Biochemist: Our target is Lysin, possibly just one domain of it, with this sequence: MKKLILGLCLMFTAHLSYAVDCPELSISQKVNMLKAYQYGENNMGKGWGITLAAIALQESELGLKVENKKTHDYGIFQNHLKTVVKRNKISPNVAKKKLLKDFDYAAKETHKELEFWTKVHGQPKSKKTLQKVLASYNAGYSYKIPKAKKYSQDVYNNMKVIAQCEFATNISKVNHEKIKKV

The binder is an antibody Fv, starting as: VH: QVQLQQSGPRLVRPSQTLSLTCAISGDSISNENASWSWIRQSPSRGLEWLGRTYFLIRWRNDYAVSVKSRITVNPDTSRNQFTLQLNSVTPEDTALYYCARTYHGDDTPQPVIDYWGQGTLVTVSS VL: QSALTQPASVSGSPGQSITISCTGTSSDVRFGGYVSWYQQHPDKAPKVLLYEVSKRASGVSSRFSGSKSGNTASLTISGLQAEDQADYHCSSLDRENFVVFGGGTKLTVL

Here is the predicted structure of the unmutated complex.
């Protein structure tokens, strides 16, 4: 069943703010979110950790849906198989296995894709630039079509949820050695 | 129409903190397509970008390497303004200080510094 | 020690065309489309003239034009007028999208 997202005001707070319905994540989803956050912060620059975690949530529900055999998108970030094969000059079977089984490999391929789009649209120092980069991650140069715009808004909303929930706060405090044990 | 109004003391003693405020009208400091900068100008150095604050998911800061150990730029969302604090000033910090907006519009992939405050001449001397 | 080099001054007579150069001296400066130009009259804040090398800001006369070749950008003012007497600053972005200014050029209209 879908989890309810509640926009209800919490009356016992002094700010009378709306409640954010933080998703209940399995242990494996929490581990994958932490890995995506850590990879982004360590390899892509400050602020990319939440973005990378939000993409993983959108693309695979943080590892729950890692195969799309109709479109040939694989792994936690749903990397496109033909793109990975061409970029790395490896067989499709090798690429698919790496995308499904090797988190760092999948993250690196997503990192390369996002680097390309930041060169096209500029570094994402504003909402509009960030959303163009995200839309292009979904649809390439067709980033203006309604599907791509919806994708970029959905990822942006995931970023807001991840930032607002205590999980994002705890991610920033977790060191790399604890992530390896989980 | 966006307007930036500066305020703050014009005389600061060496080793103290330079503190300036920039009040924004005609836009929100939380505009996710804008950033809010401090820039200074002196005859010897020309225009020098010091740093910025901006909101993208969270509040963020970028500071020029030359001042990053001494500078703080803080947003104040309730008053729709932002501040400059520059610690441990010396006479080399004497300059005309500007606040400015950088805006990233739909038709403009390059961010543009499109609004400037009136400027505040700050003198650092005993 | 600006990463962008401009001549300290240029001069011209009314009706002439003049050009102000801006040369990147570091691989850290992005000339790929992030060059802007600011006009500053005495005792006034700068105002943007051009951005993205050659695009004019709203209300800027077509007498102002911009170009780039390699790591040198140029501002050209045609049909020089007395009110064009001002300081002109080029600007770009480094790889971190931090703002970099040139040293400025004083234009004198004779």
């Amino acid at each position: 069943m879908k989890k309810l997202i509640l926009g209800l005001c919490l009356m016992f707070t002094a700010h009378l703010s709306y409640a954010v319905d933080c998703p209940e994540l399995s242990i494996s989803q929490k581990v994958n979110m932490l890995k995506a956050y850590q990879y982004g912060e360590n390899n892509m620059g400050k602020g990319w950790g939440i973005t990378l975690a939000a993409i993983a949530l959108q693309e695979s529900e943080l590892g729950l849906k890692v195969e799309n055999k109709k479109t040939h998108d694989y792994g936690i970030f749903q990397n496109h198989l033909k793109t990975v094969v061409k970029r790395n000059k490896i067989s499709p079977n090798v690429a698919k296995k790496k995308l499904l089984k090797d988190f760092d490999y999948a993250a690196k391929e997503t990192h390369k894709e996002l680097e390309f789009w930041t060169k096209v649209h500029g570094q994402p120092k504003s909402k509009k630039t960030l959303q163009k980069v995200l839309a292009s991650y979904n649809a390439g140069y067709s980033y203006k079509i309604p599907k791509a715009k919806k994708y970029s808004q959905d990822v942006y909303n995931n970023m807001k949820v991840i930032a607002q929930c205590e999980f994002a706060t705890n991610i920033s405090k977790v060191n790399h050695e604890k992530i390896k044990k989980v | 129409q966006v307007q930036l109004q500066q305020s703050g003391p014009r005389l600061v003693r060496p080793s103290q903190t330079l503190s300036l405020t920039c009040a924004i009208s005609g836009d929100s400091i939380s505009n996710e397509n804008a950033s809010w900068s401090w820039i200074r100008q002196s005859p010897s150095r020309g225009l020098e970008w010091l740093g910025r604050t901006y909101f993208l998911i969270r509040w963020r800061n970028d500071y020029a390497v030359s001042v990053k150990s001494r500078i703080t730029v803080n947003p104040d969302t309730s008053r729709n303004q932002f501040t400059l604090q520059l610690n441990s000033v010396t006479p080399e910090d004497t300059a005309l200080y500007y606040c400015a907006r950088t805006y990233h519009g739909d038709d403009t992939p390059q961010p543009v510094i499109d609004y400037w405050g009136q400027g505040t001449l700050v003198t650092v001397s005993s | 020690q600006s990463a962008l080099t401009q001549p300290a001054s240029v001069s011209g007579s009314p009706g002439q065309s003049i050009t102000i150069s801006c040369t990147g001296t570091s691989s850290d400066v992005r000339f790929g489309g992030y060059v802007s130009w600011y006009q500053q009259h005495p005792d006034k804040a700068p105002k943007v003239l051009l951005y993205e090398v050659s695009k004019r800001a709203s209300g800027v006369s077509s007498r102002f034009s911009g170009s780039k070749s390699g790591n040198t950008a140029s501002l050209t003012i045609s049909g020089l007028q007395a009110e064009d007497q001002a300081d002109y600053h080029c600007s770009s972005l480094d790889r971190e999208n931090f703002v970099v200014f040139g040293g400025g050029t004083k234009l004198t209209v004779l």

Where does it sit?

Structural biologist: On a lysine-rich stretch of loop and helix around target K125, K127 and K128, beside a helical patch containing Y156 and M159. Numbering is sequential along each chain, and binder residues are marked VH or VL. Every structure and binding effect here is computed rather than measured.

Biochemist: VH L56 rests against target K125, S126, K127 and L130. Which direction does predicted binding move with VH L56Y?

Structural biologist: Sharply downward from the starting design. The variant cannot be placed reliably, so its contacts are unknown. A space that fits leucine is probably too tight for tyrosine's ring.

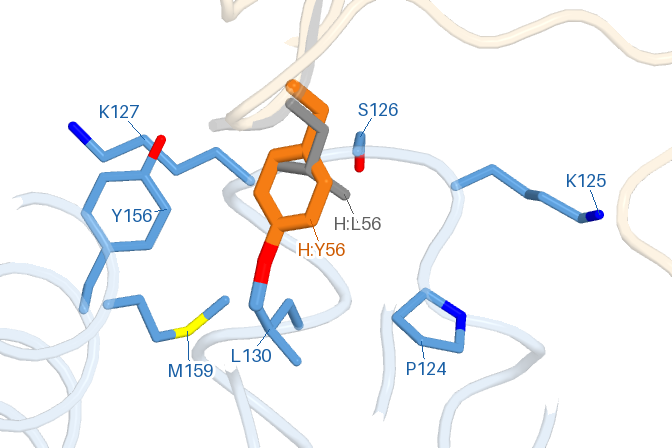
VH L56Y near target K125, S126, K127 and L130, with the old side chain gray, the new one orange and target residues blue. In every panel, a dashed line is a polar contact in that particular model; the discussion ignores those that don't recur across predictions.

Biochemist: VH E32 makes a salt bridge and a backbone hydrogen bond with target K127, and also bonds to Y156. VH N33 hydrogen-bonds to the backbone of target K127 and K128, while VH D106 pairs with K128's charge. What's the verdict on VH E32Q, N33Q and D106E together?

Structural biologist: Unfavorable: weaker predicted binding, with no dependable pose. Removing a charge and lengthening two side chains may upset closely spaced polar contacts, but no single mutation can be blamed.

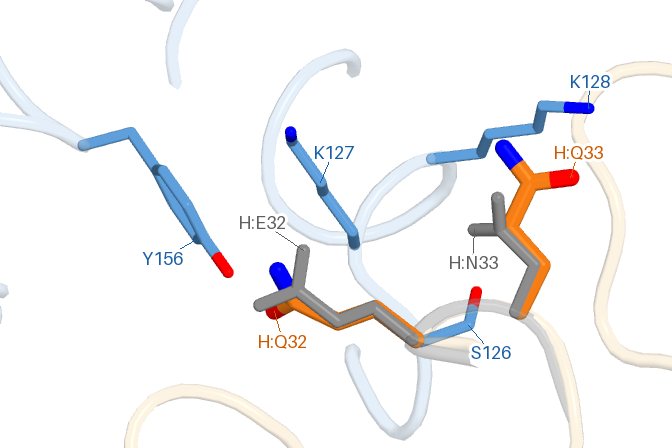
VH E32Q and N33Q beside target K127, K128 and Y156.

Biochemist: Besides those backbone bonds, VH N33 leans on target K128. Would you expect VH N33D to loosen the binder's hold?

Structural biologist: No, the predicted hold tightens, making this the best design so far. Aspartate still lies against target K128 and bonds to its backbone, though the K127 bond drops out. It likely helps by bringing negative charge near the lysines without adding bulk.

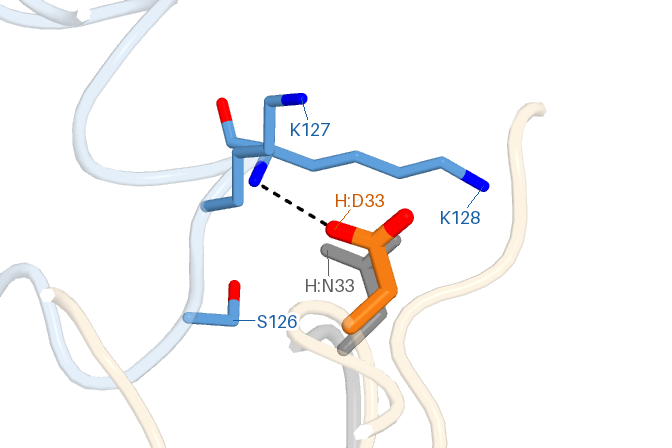
VH N33D beside target S126, K127 and K128.

Biochemist: VH Y54 lies against target K125. Should we consider VH Y54K a downgrade from the best design so far?

Structural biologist: Yes, a large predicted downgrade, and the pose is uncertain. An aromatic ring suits a lysine's hydrocarbon stem, whereas another lysine probably gives up that packing and adds repulsion.

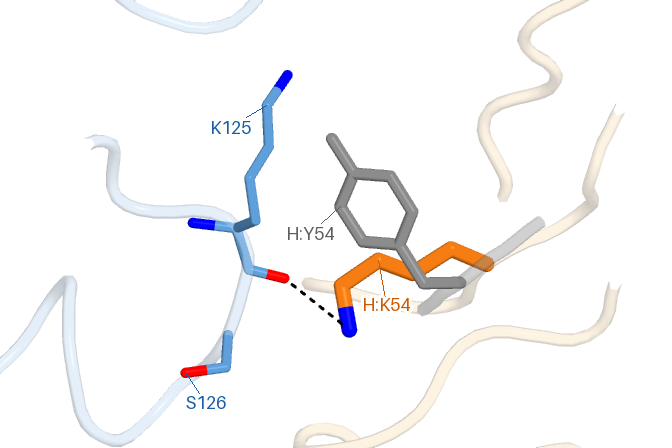
VH Y54K beside target K125 and S126.

Biochemist: VH G105 only grazes target K128. Describe the change in predicted affinity with VH G105D.

Structural biologist: It falls. Aspartate also just brushes that lysine, so the contacts don't explain the loss. The loop may need glycine's backbone freedom.

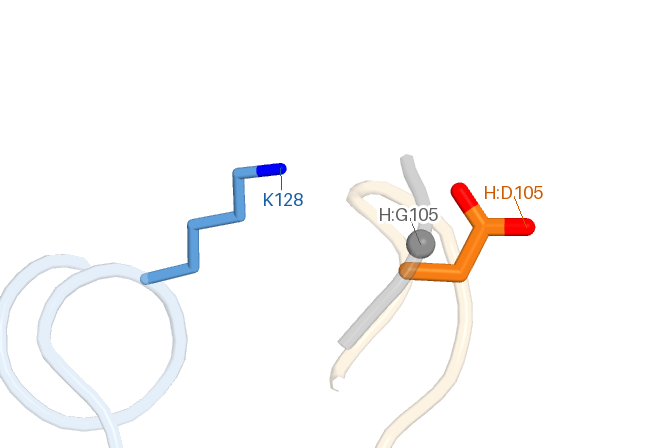
VH G105D near target K128.

Biochemist: VH D33 contacts target K128, VH Y54 meets K125, and VH I57 nestles against Y156, M159 and K160. Does the binder do better with VH D33V, Y54W and I57L?

Structural biologist: No, predicted binding is far worse, with no trustworthy placement. Valine removes a charged hydrogen-bonding group, tryptophan adds bulk, and leucine shifts a branch point. Any of these could spoil the fit.

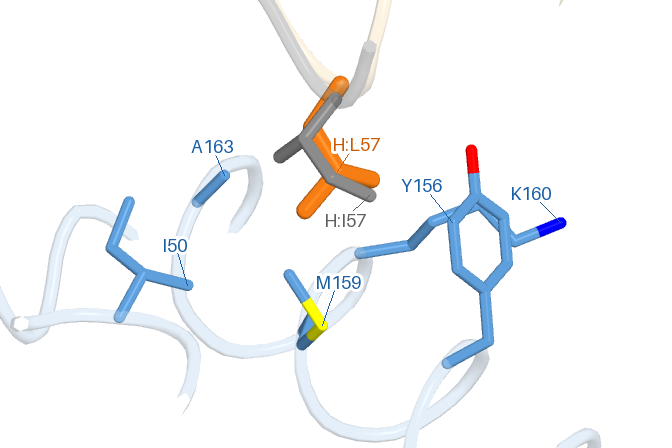
VH I57L among target I50, Y156, M159, K160 and A163.

Biochemist: Take the same packing residues, VH Y54 and I57, plus VH T108, which has no lasting target contact. Which way does binding move with VH Y54W, I57T and T108A?

Structural biologist: Steeply downward in the prediction, again without a reliable pose. Threonine may be too small and polar for the patch around target M159. Both this trial and the previous one include VH Y54W, but neither isolates it.

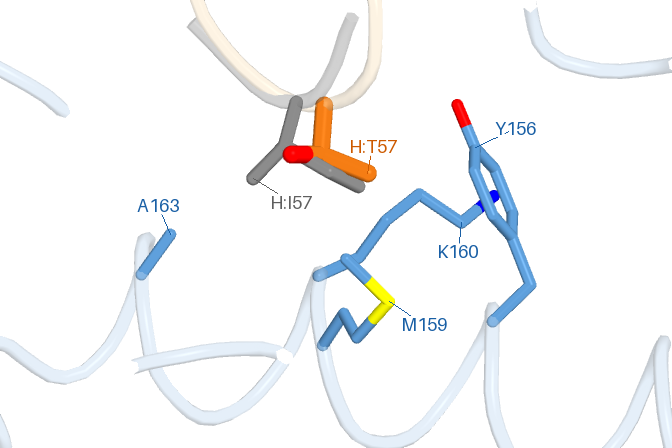
VH I57T beside target Y156, M159, K160 and A163.

Biochemist: VH P109, in CDR-H3, only skims target H121. What's the binding verdict on VH P109D?

Structural biologist: Favorable: much stronger predicted binding, so it joins VH N33D in the best design so far. The aspartate lightly touches target K128 and K132. VH T108 gains a backbone hydrogen bond to K128 and VH D62 settles against K125, while VH E32 and D33 lose backbone bonds. Replacing proline may let the loop reseat, and the charge may suit the nearby lysines.

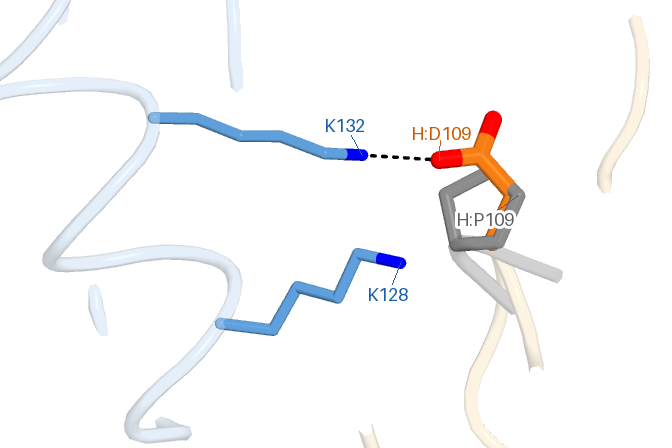
VH P109D near target K128 and K132.

Biochemist: VH Y103 and P111 make no consistent target contact, while VL N97 bonds to the backbone of target Q123 and rests on K125. Would you expect VH Y103D, VH P111G and VL N97E to loosen the hold?

Structural biologist: Yes, the modelled hold loosens greatly. VL E97 merely brushes target G122, Q123 and K125. The mutated VH positions remain unengaged, yet VH H104 loses its bond to target S126 and its packing against K128. Glutamate may be too long, or CDR-H3 may lose internal support.

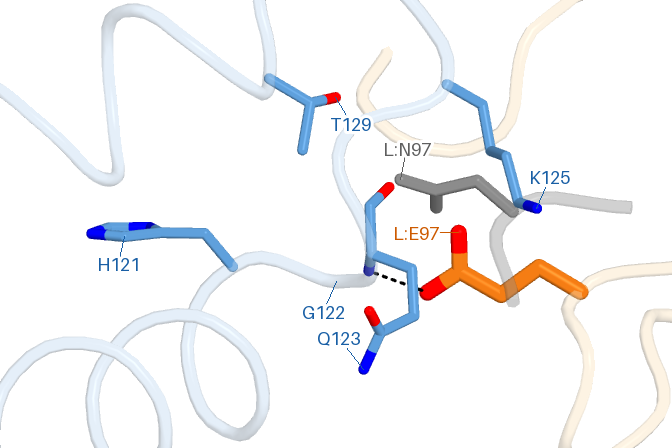
VL N97E near target G122, Q123 and K125.

Biochemist: VH T102 has no regular partner on the target. Is VH T102S a downgrade?

Structural biologist: No, it is predicted to be a lateral move, and isn't kept. Serine finds no partner either. VH E32 and D33 regain contacts with target K127 and K128, while VH T108 loses its bond, changes that may cancel out.

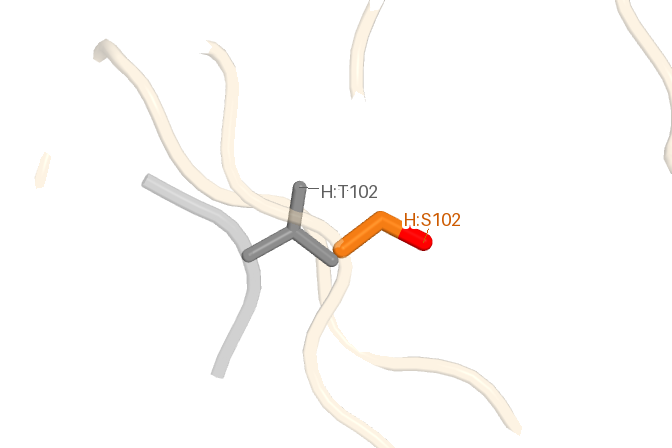
VH T102S, with no target residue close enough to draw.

Biochemist: VH R52 lies against target K125, VL G33 has no stable contact, and VL N97 touches target Q123 and K125. How does predicted affinity change with VH R52A, VL G33R and VL N97D?

Structural biologist: It rises, and all three enter the best design so far. VH A52 no longer engages the target, VL R33 hydrogen-bonds to the backbone of target K119 and V120, and VL D97 rests on Q123 and keeps the backbone bond. Removing a positive charge beside target K125 and adding a negative one plausibly helps, but the contributions aren't separated.

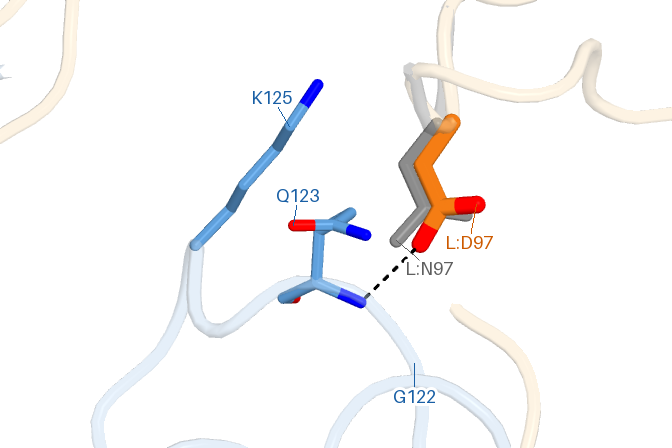
VL N97D beside target G122, Q123 and K125.

Biochemist: Given VL R33's bonds to target K119 and V120, does the binder bind better with VL R33K?

Structural biologist: No, predicted binding is about the same, so arginine stays. Lysine only grazes target V120, suggesting that those bonds add little.

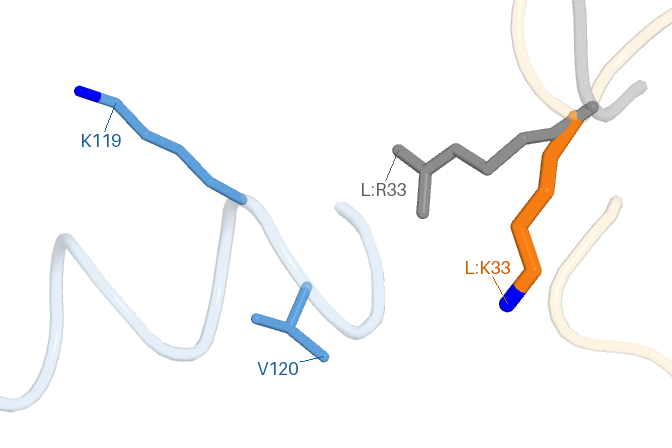
VL R33K near target K119 and V120.

Biochemist: VH D109 now forms a salt bridge with target K132. Which direction does binding move with VH D109S?

Structural biologist: Nowhere; the prediction stays flat, and aspartate remains. Serine lightly touches target H121 and K132, and VH Y103 gains a hydrogen bond to K128. That bond may compensate, or the earlier gain may owe more to losing proline than to adding charge.

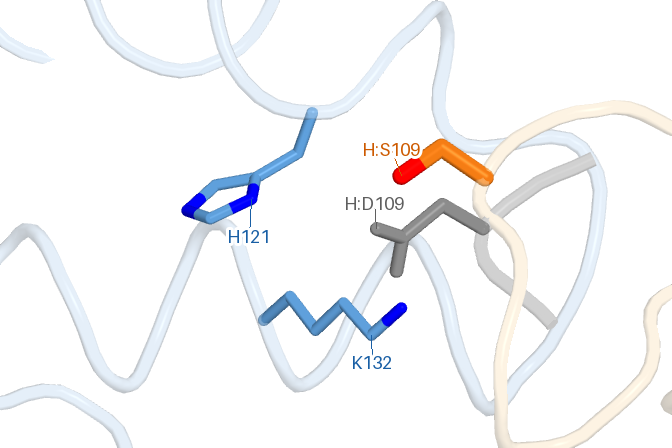
VH D109S near target H121 and K132.

Biochemist: Back to VL R33, which reaches the backbone of target K119 and V120. What's the verdict on VL R33A?

Structural biologist: Indifferent: no real predicted change, so it isn't adopted. Alanine makes no lasting contact. The gain from the trial that introduced arginine therefore probably comes from VH R52A, VL N97D or both, though simply replacing glycine might matter.

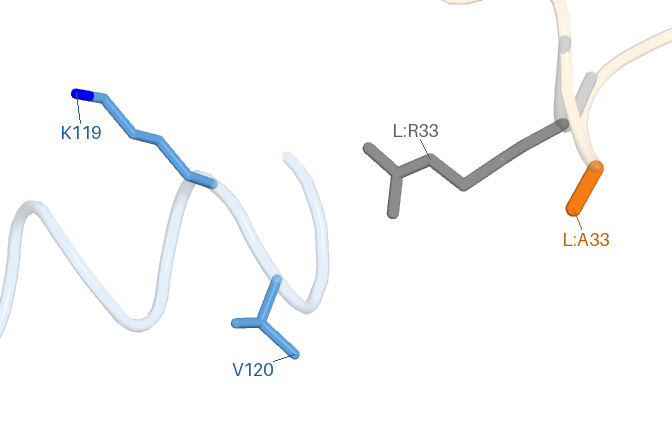
VL R33A near target K119 and V120.

Biochemist: Which design is best overall?

Structural biologist: The one carrying VH N33D, R52A and P109D with VL G33R and N97D. Its interface is confidently modelled, and its predicted binding is far better than the starting design's. Its sequence is: VH: QVQLQQSGPRLVRPSQTLSLTCAISGDSISNEDASWSWIRQSPSRGLEWLGATYFLIRWRNDYAVSVKSRITVNPDTSRNQFTLQLNSVTPEDTALYYCARTYHGDDTDQPVIDYWGQGTLVTVSS VL: QSALTQPASVSGSPGQSITISCTGTSSDVRFGRYVSWYQQHPDKAPKVLLYEVSKRASGVSSRFSGSKSGNTASLTISGLQAEDQADYHCSSLDREDFVVFGGGTKLTVL

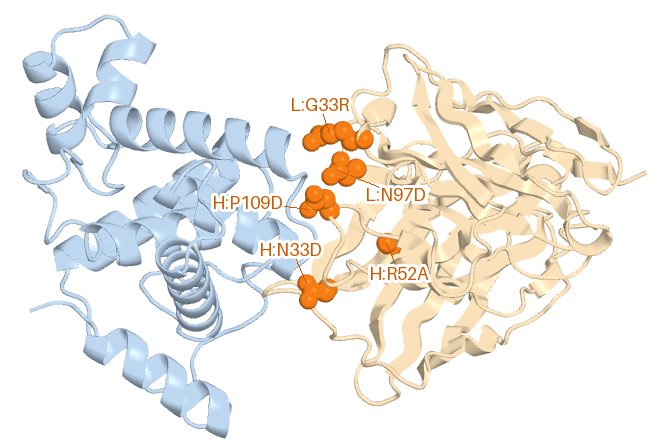
The final complex, with the target pale blue, the binder pale orange and side chains that differ from the start as orange spheres.

Biochemist: So what does this target want from a binder?

Structural biologist: The predictions favor snug packing surrounded by well-placed acids. In CDR-H2, that means aromatic VH Y54 against target K125, aliphatic VH L56 against L130 and its neighbors, and branched VH I57 on Y156 and M159, though position 57 is varied only in combinations.

Around these, acidic VH E32, D33, D62 and D106 meet the target lysines, VH H104 hydrogen-bonds to target S126 and T129, and short, polar VL D97 reaches Q123. Several of those roles rest on modelled contacts rather than isolated mutations. VH 109 accepts aspartate or serine, and VL 33 accepts arginine, lysine or alanine, so a visible bond need not be an important one.

The predictions also favor keeping VH G105 and avoiding a bulky ring at VH 56, proline at VH 109 and positive charge facing target K125. Even beside so many lysines, an added acid is expected to help only where it fits.